The binder covers a surface of a bacterial cold shock protein (CspA family) made of a short helix, neighboring β-strands and the two ends of the chain. Much of it is positively charged, with hydrophobic side chains set among the lysines and arginines.

Target sequence: MVKGSVKNWNADRGYGFIISDEGDDIFVNANDLHISLQKRGLREGDRVKFDIKTDMKGDRAVNVRLDV

The binder is an antibody Fv with a heavy chain (HC) and a light chain (LC), starting from: VH: QVQLQQSGPELVRPGVSVKISCKGSGYTFTNYQMHWVKQSHAKSLEWIGVFFPYSGQSNYNQKFKGRATMTVDKSSSTAYMELARLTSEDSAIYYCARAPDSPGSPLIFDYWGQGTSVTVSS VL: DIVLTQSPASLAVSLGQRATISCRASESLLFDTTNDLNWFQQKPGQPPKLLISAASNLESGVPARFIGSGSGTDFSLNIHPVEEDDTAMYFCQQIRDTPLTFGGGTKLEIK

Predicted complex (target, then binder):
Amino acid sequence: MVKGSVKNWNADRGYGFIISDEGDDIFVNANDLHISLQKRGLREGDRVKFDIKTDMKGDRAVNVRLDV
Amino acid sequence: QVQLQQSGPELVRPGVSVKISCKGSGYTFTNYQMHWVKQSHAKSLEWIGVFFPYSGQSNYNQKFKGRATMTVDKSSSTAYMELARLTSEDSAIYYCARAPDSPGSPLIFDYWGQGTSVTVSS
Amino acid sequence: DIVLTQSPASLAVSLGQRATISCRASESLLFDTTNDLNWFQQKPGQPPKLLISAASNLESGVPARFIGSGSGTDFSLNIHPVEEDDTAMYFCQQIRDTPLTFGGGTKLEIK
């Protein structure tokens, strides 16, 4: 489980980037938000908590929730 | 009172499709996710997927992707799940279940439909 | 997929005694400070009914004799005192990751 801040979010295209608290720039897709966050989505500056999934395309944030 | 009312039992032959309905009443339909769950003869529960009536988005268990299709009719507060190319392994009880679709709400299935029995006979 | 292993598969408990049902997850269900585990009861001929959320939060209308505990990968549901109405199947469910998954179930019978 990793924490970070949403750097940017393109609501029309459903993707963005998170800057982790460790300084990494991590891709996030709308489909990878935890289903409890589906209705709200993300906004620039949101504090978030998430897991990192690694596949052939690289690392991405998954199960993303708000860190309140 | 919150109620999820499902369509009646289905007896079908292999290779056809079945479409199950789930009518929600007593709540604001678009404030809740609609989940579908299969319960096989062995009592095991399998998550089929979720439909988000507010956004129109869905998320499928990969096991059912390409055979299951979830839709809604907002005007009638009714969710549908269609399962194609049925085999005897699809004989089961199929449930709809709702979950809150608001930020910060827990992901819980607080109300379930009564279940729809599907029997695929050879 | 996160696998949930329940034990025992069945148990028979005398009226008024304690029933203990175990659920073990293949991955930690602890996310920040919350465990992403729910418990359901399913009586014969009925849909599942939510008993407990977040491993230990008792749902409204559920008797206090249902106690969920555990964290990470090891969870339990305790029922004490057991009543005749408790004859049912019990399932754990994880909500940490998609696909959402359920344990194989535990059948509780009252002697």

All structures and changes in binding described here are computed predictions, and none has been checked by experiment. Numbering is sequential along each chain and follows no antibody scheme. Binder residues are marked HC or LC.

At the start, the heavy chain loops surround the target helix at I35, Q38, K39 and R40. CDR-L1 lies across target M1, K3, K49, F50 and R65, while CDR-L3 meets target H34, I35, D51 and N63. This design is the current lead until a candidate outranks it.

## Candidate 1: HC D101Y and LC F31E

HC D101 in CDR-H3 rests against target K39, and LC F31 in CDR-L1 lies on target M1, K49, F50 and R65. With tyrosine and glutamate in their places, the candidate ranks worse and is set aside. Its pose cannot be modelled reliably. Losing an acid beside a lysine or losing a well-packed ring could each be costly, and the two effects cannot be separated here.

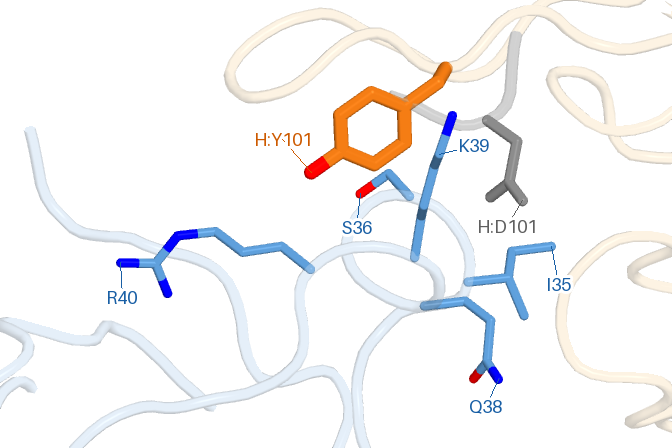
HC D101Y is overlaid on the lead's pose near target Q38, K39 and R40, with the old side chain gray, the new one orange and target residues blue. Throughout, dashed lines are the polar contacts of just the one model drawn; the description keeps to bonds found in a majority of the models.

## Candidate 2: HC S102A and LC L100R

Alanine replaces HC S102, which only grazes target S36, and arginine replaces LC L100, which sits against target I35. The predicted effect is negative, and neither mutation is kept. There is no dependable structure to inspect. A charge forced against the hydrophobic isoleucine is a plausible cause, though the serine change may contribute.

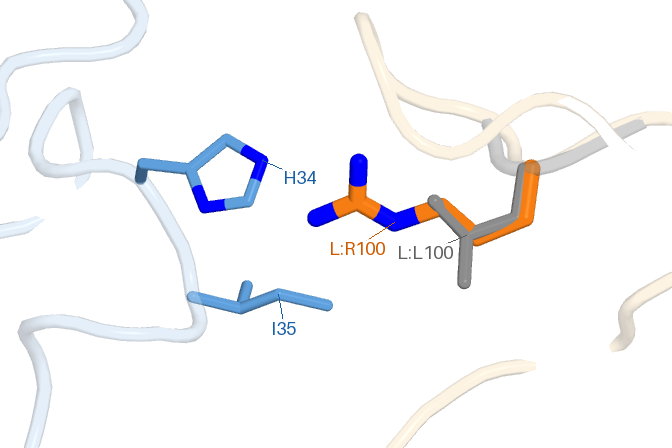
LC L100R is placed on the lead's pose beside target H34 and I35.

## Candidate 3: LC D36N

LC D36 in CDR-L1 forms a salt bridge with target R65, and asparagine keeps its shape without its charge. The candidate ranks about level with the current lead, which stays. The amide hydrogen-bonds to target R65, apparently an adequate substitute. Elsewhere, HC V50 gains contact with target I35, and LC D97 comes near the like-charged target D51.

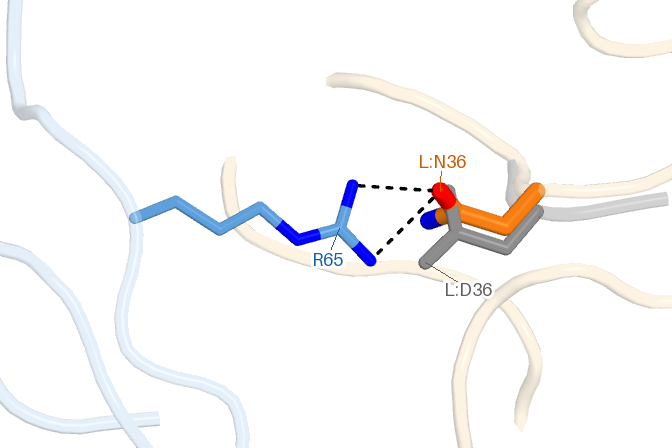
LC D36N is shown with target R65.

## Candidate 4: LC F31I

This mutation swaps the ring lying on target M1, K49, F50 and R65 for a smaller, branched hydrophobic group. It underperforms in silico and is dropped. The new contacts are uncertain, but hydrophobicity alone seems insufficient: a broad, flat ring may fit better along the lysine and arginine side chains.

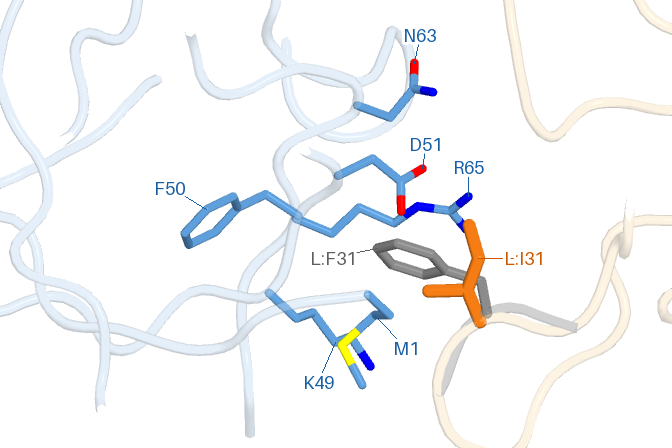
LC F31I is overlaid on the lead's pose among target M1, K49, F50 and R65.

## Candidate 5: LC D36G

Glycine removes the side chain that pairs with target R65. The result is inferior by the score, so the aspartate remains. No trustworthy pose emerges. Since asparagine is tolerated, the position probably needs a polar partner for the arginine more than it needs a charge, and glycine may also loosen the loop.

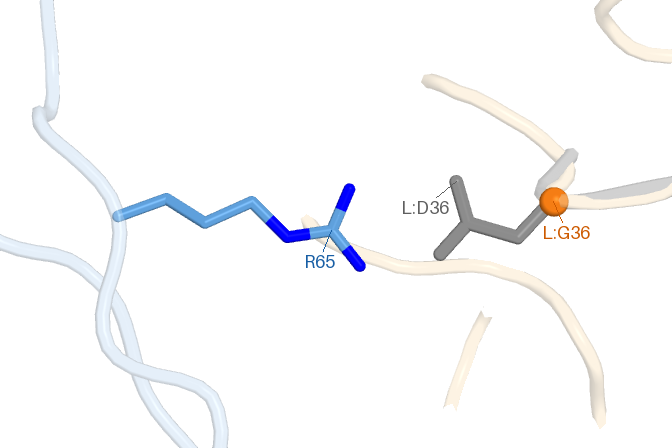
LC D36G is laid onto the lead's pose next to target R65.

## Candidate 6: HC Y54A

HC Y54 in CDR-H2 leans on target K39, and alanine trims it to a methyl group. This candidate outperforms the start in silico and becomes the current lead. The alanine hardly reaches target K39, while LC T98 gains contact with target I35. The contacts do not clearly explain the gain; perhaps the bulky ring hinders the way the Fv settles around the helix.

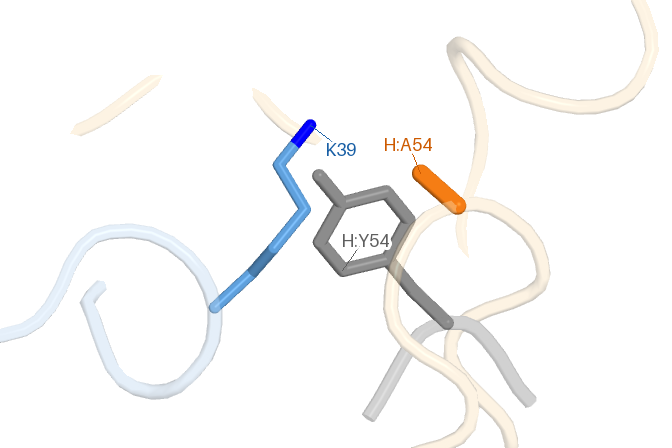
HC Y54A is shown beside target K39.

## Candidate 7: LC D32E

LC D32 in CDR-L1 forms salt bridges with target K3 and K49, presses against target M1 and K49, and lies near the acidic target D67. Glutamate keeps the charge and adds a methylene. The candidate ranks far worse, and the current lead stands. Its contacts cannot be assigned with confidence. Reach seems to matter here, as a longer acid could overshoot the lysines or move closer to target D67.

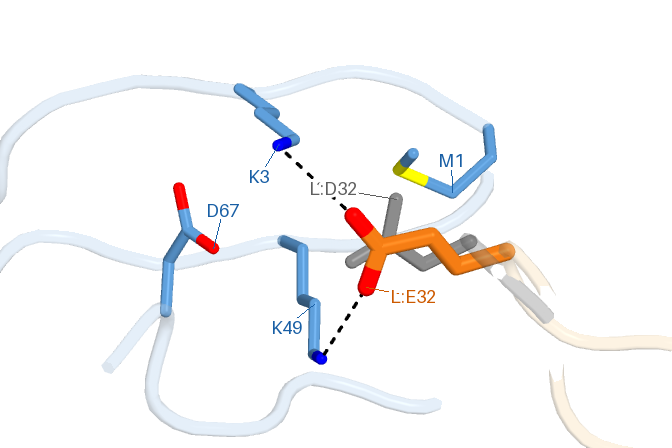
LC D32E appears with target M1, K3, K49 and D67.

## Candidate 8: HC G104L

Leucine adds a side chain at HC G104, a CDR-H3 residue that just brushes target S36. The predicted effect is positive, and the mutation joins HC Y54A in the current lead. The leucine reaches target V68 and HC P103 picks up target L66, although LC T98 leaves target I35. The likely benefit is new hydrophobic contact with the target's C-terminal end.

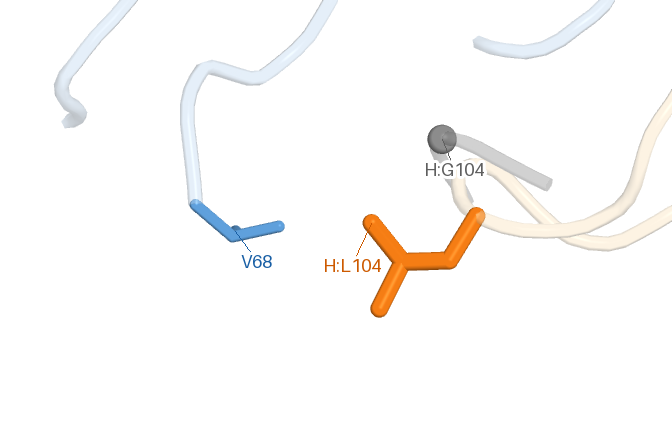
HC G104L is shown with target V68.

## Candidate 9: HC L104A and LC D36N

One mutation shortens the leucine on target V68, and the other neutralizes the aspartate paired with target R65. Together they underperform in silico and are not carried forward. HC A104 scarcely meets the valine, while LC N36 again hydrogen-bonds to the arginine. Because LC D36N alone makes little difference in the starting design, the lost leucine packing is the likelier cause.

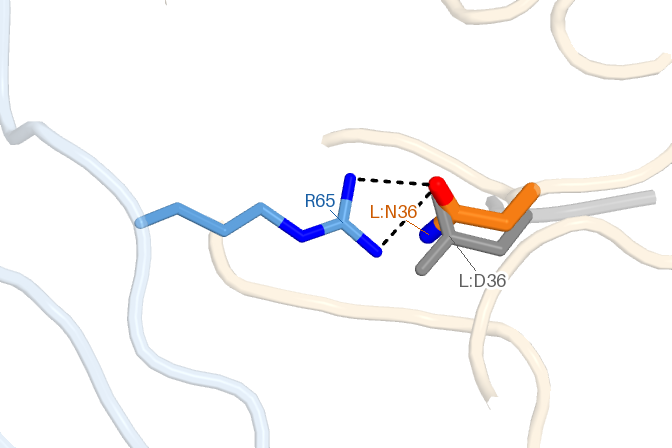
The LC D36N mutation of this pair is drawn with target R65.

## Candidate 10: HC P103R and LC D32I

Arginine replaces HC P103, which nestles against target L37, R40 and L66, and isoleucine replaces LC D32, the partner of target K3 and K49. The pair is far inferior by the score and is discarded. No reliable pose is available. Either change could be responsible, since one brings a positive charge toward target R40 and the other deprives the lysines of their acid.

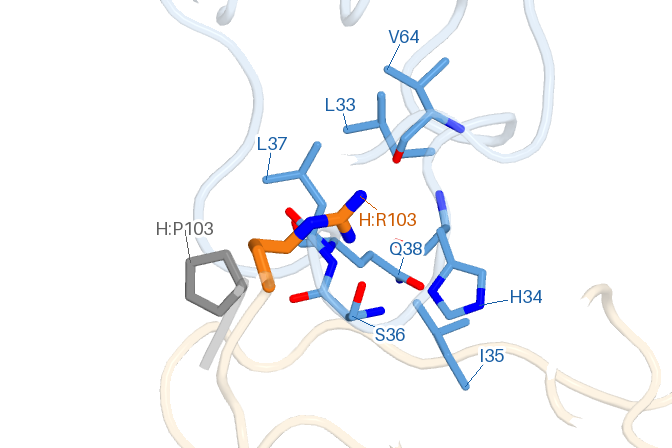
HC P103R is overlaid on the lead's pose near target I35, S36, L37 and Q38.

## Candidate 11: HC S102D

HC S102, in only marginal contact with target S36, becomes aspartate. The candidate ranks better and takes over as the current lead. The aspartate makes just as little contact. LC T98 regains target I35, while packing is lost between HC F52 and target I35 and between HC Q57 and target Q38. These shifts offer no clear explanation, though longer-range attraction to the basic helix is possible.

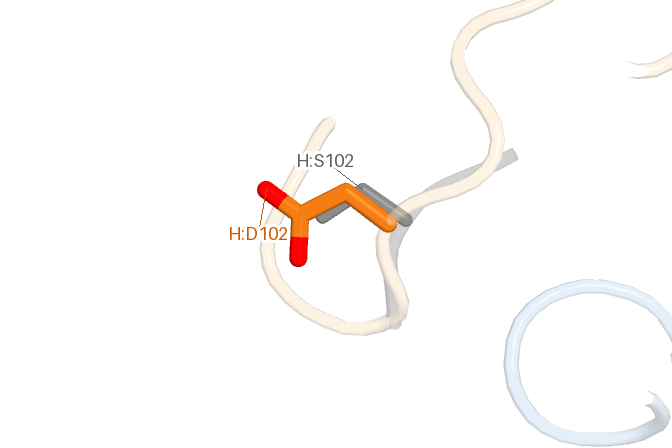
HC S102D is shown with no target residue close enough to be drawn.

## Candidate 12: HC F52L and HC L107I

HC F52 in CDR-H2 lies against target Q38 and K39, and HC L107 in CDR-H3 against target I35. Both mutations alter shape while staying hydrophobic. The combination is superior by the score, and both enter the current lead.

HC L52 keeps the ring's partners, and HC I107 touches target S36 as well as I35. HC V50 and HC N59 now meet target I35, and HC Q57 packs against target Q38 again. HC N59 loses a hydrogen bond to target Q38, and LC R96 no longer sits close to the like-charged target R65. A snugger fit around the helix may explain the result, but neither mutation can be credited alone.

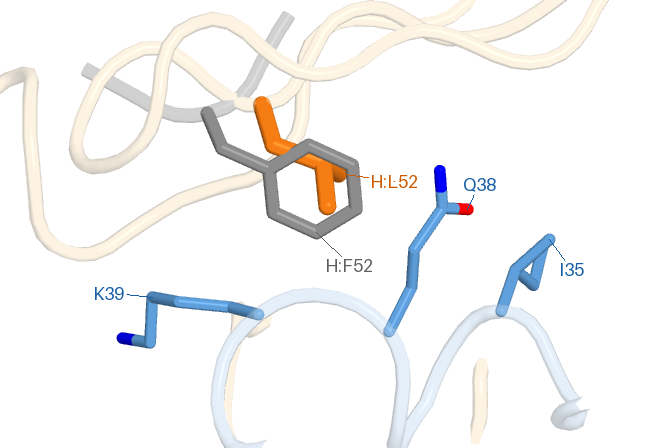
HC F52L is shown with target I35, Q38 and K39.

## Candidate 13: HC P103T

Threonine takes the place of the proline that contacts target L37, R40 and L66. The predicted effect is strongly negative, so proline stays. HC T103 retains target L37 and R40 but loses L66. Beyond that contact, the proline ring probably holds CDR-H3 in a shape that suits this surface.

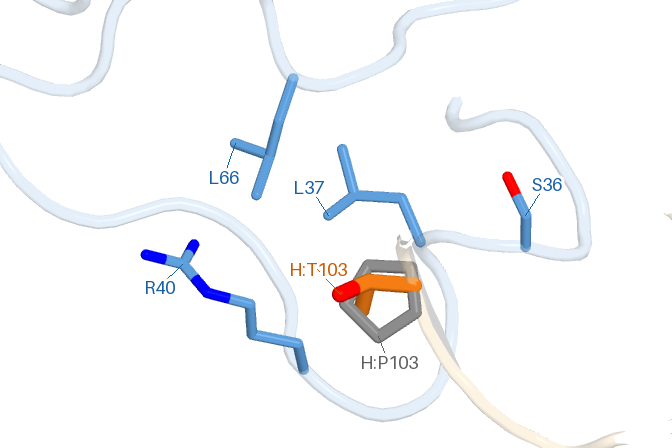
HC P103T appears among target S36, L37, R40 and L66.

## Candidate 14: LC F31D

A short acid replaces the ring spanning target M1, K49, F50 and R65. This candidate underperforms by a wide margin in silico and is not kept. Its binding geometry is unresolved. Taken with the isoleucine and glutamate variants, it suggests that the site depends on aromatic packing, which a negative charge cannot replace even with basic residues nearby.

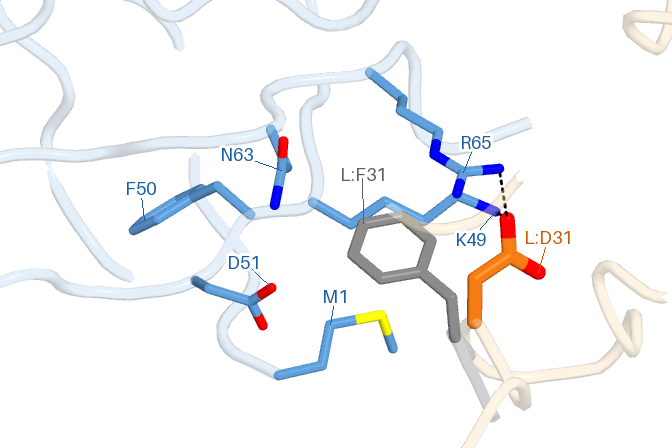
LC F31D is drawn with target M1, K49, F50 and R65.

## Candidate 15: HC V50E and LC D32G

Glutamate replaces HC V50, a CDR-H2 contact of target I35, and glycine replaces the aspartate bridging target K3 and K49. The candidate ranks far worse, leaving the current lead unchanged. The complex cannot be placed with confidence. Burying an acid against isoleucine and removing salt bridges are both plausible penalties, in unknown proportion.

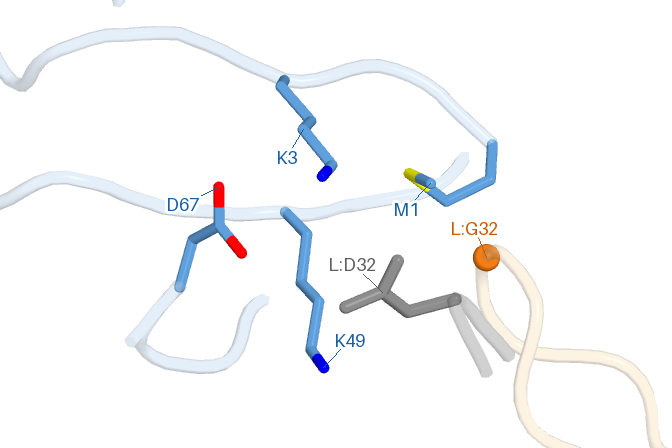
LC D32G is shown with target M1, K3, K49 and D67.

## Candidate 16: HC L52T

HC L52, which rests on target Q38 and K39, becomes the smaller, polar threonine. By the score this is inferior, and leucine is retained. The threonine keeps both contacts and adds a hydrogen bond to target Q38. Its neighbors rearrange: HC S55 gains a hydrogen bond to the backbone of target Q38, while the backbones of HC S58 and HC D101 lose theirs to target Q38 and K39, respectively. The new bonds apparently do not repay the altered network and the smaller nonpolar surface.

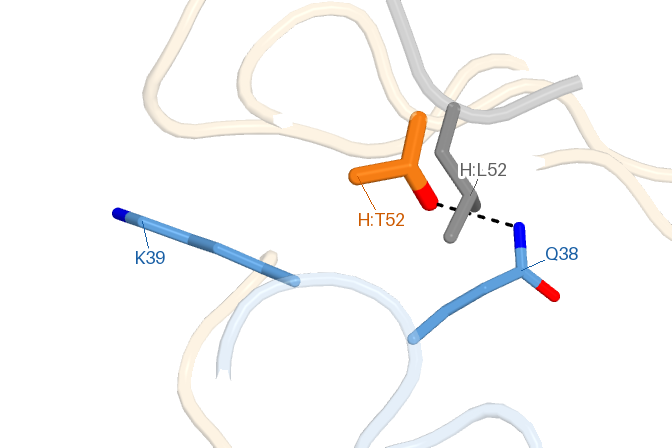
HC L52T is shown beside target Q38 and K39.

## The resulting design and what the target wants

Candidate 12 is the best overall. It carries HC F52L, Y54A, S102D, G104L and L107I with an unchanged light chain, ranks far better than the start, and has a confidently predicted interface.

Its sequence: VH: QVQLQQSGPELVRPGVSVKISCKGSGYTFTNYQMHWVKQSHAKSLEWIGVFLPASGQSNYNQKFKGRATMTVDKSSSTAYMELARLTSEDSAIYYCARAPDDPLSPIIFDYWGQGTSVTVSS VL: DIVLTQSPASLAVSLGQRATISCRASESLLFDTTNDLNWFQQKPGQPPKLLISAASNLESGVPARFIGSGSGTDFSLNIHPVEEDDTAMYFCQQIRDTPLTFGGGTKLEIK

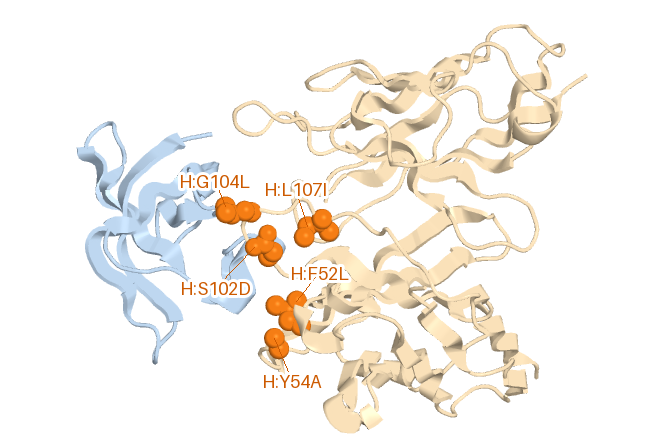
The whole final complex is shown with the target pale blue, the binder pale orange and the side chains that differ from the start as orange spheres.

On the strand side, the predictions favor an aromatic ring at LC 31 over target M1, K49, F50 and R65, and a short acid at LC 32 between target K3 and K49. LC 36 needs a polar partner for target R65, either aspartate or asparagine. LC R96 also pairs with target D51, though no candidate tests it.

Around the helix, they favor a largely nonpolar surround for target I35, including HC V50, HC I107 and LC L100. Leucine is preferred to threonine at HC 52, and alanine to tyrosine at HC 54. In CDR-H3, the preferred arrangement has aspartates at HC 101, paired with target K39, and at HC 102, followed by proline at HC 103 and leucine at HC 104 to cover target L37, L66 and V68.

The predictions argue against replacing the LC F31 ring, lengthening LC D32, stripping the side chain from LC 36 or giving up HC P103. Removing the LC D32 acid and placing charges beside target I35 also look unfavorable, although that evidence comes only from paired mutations.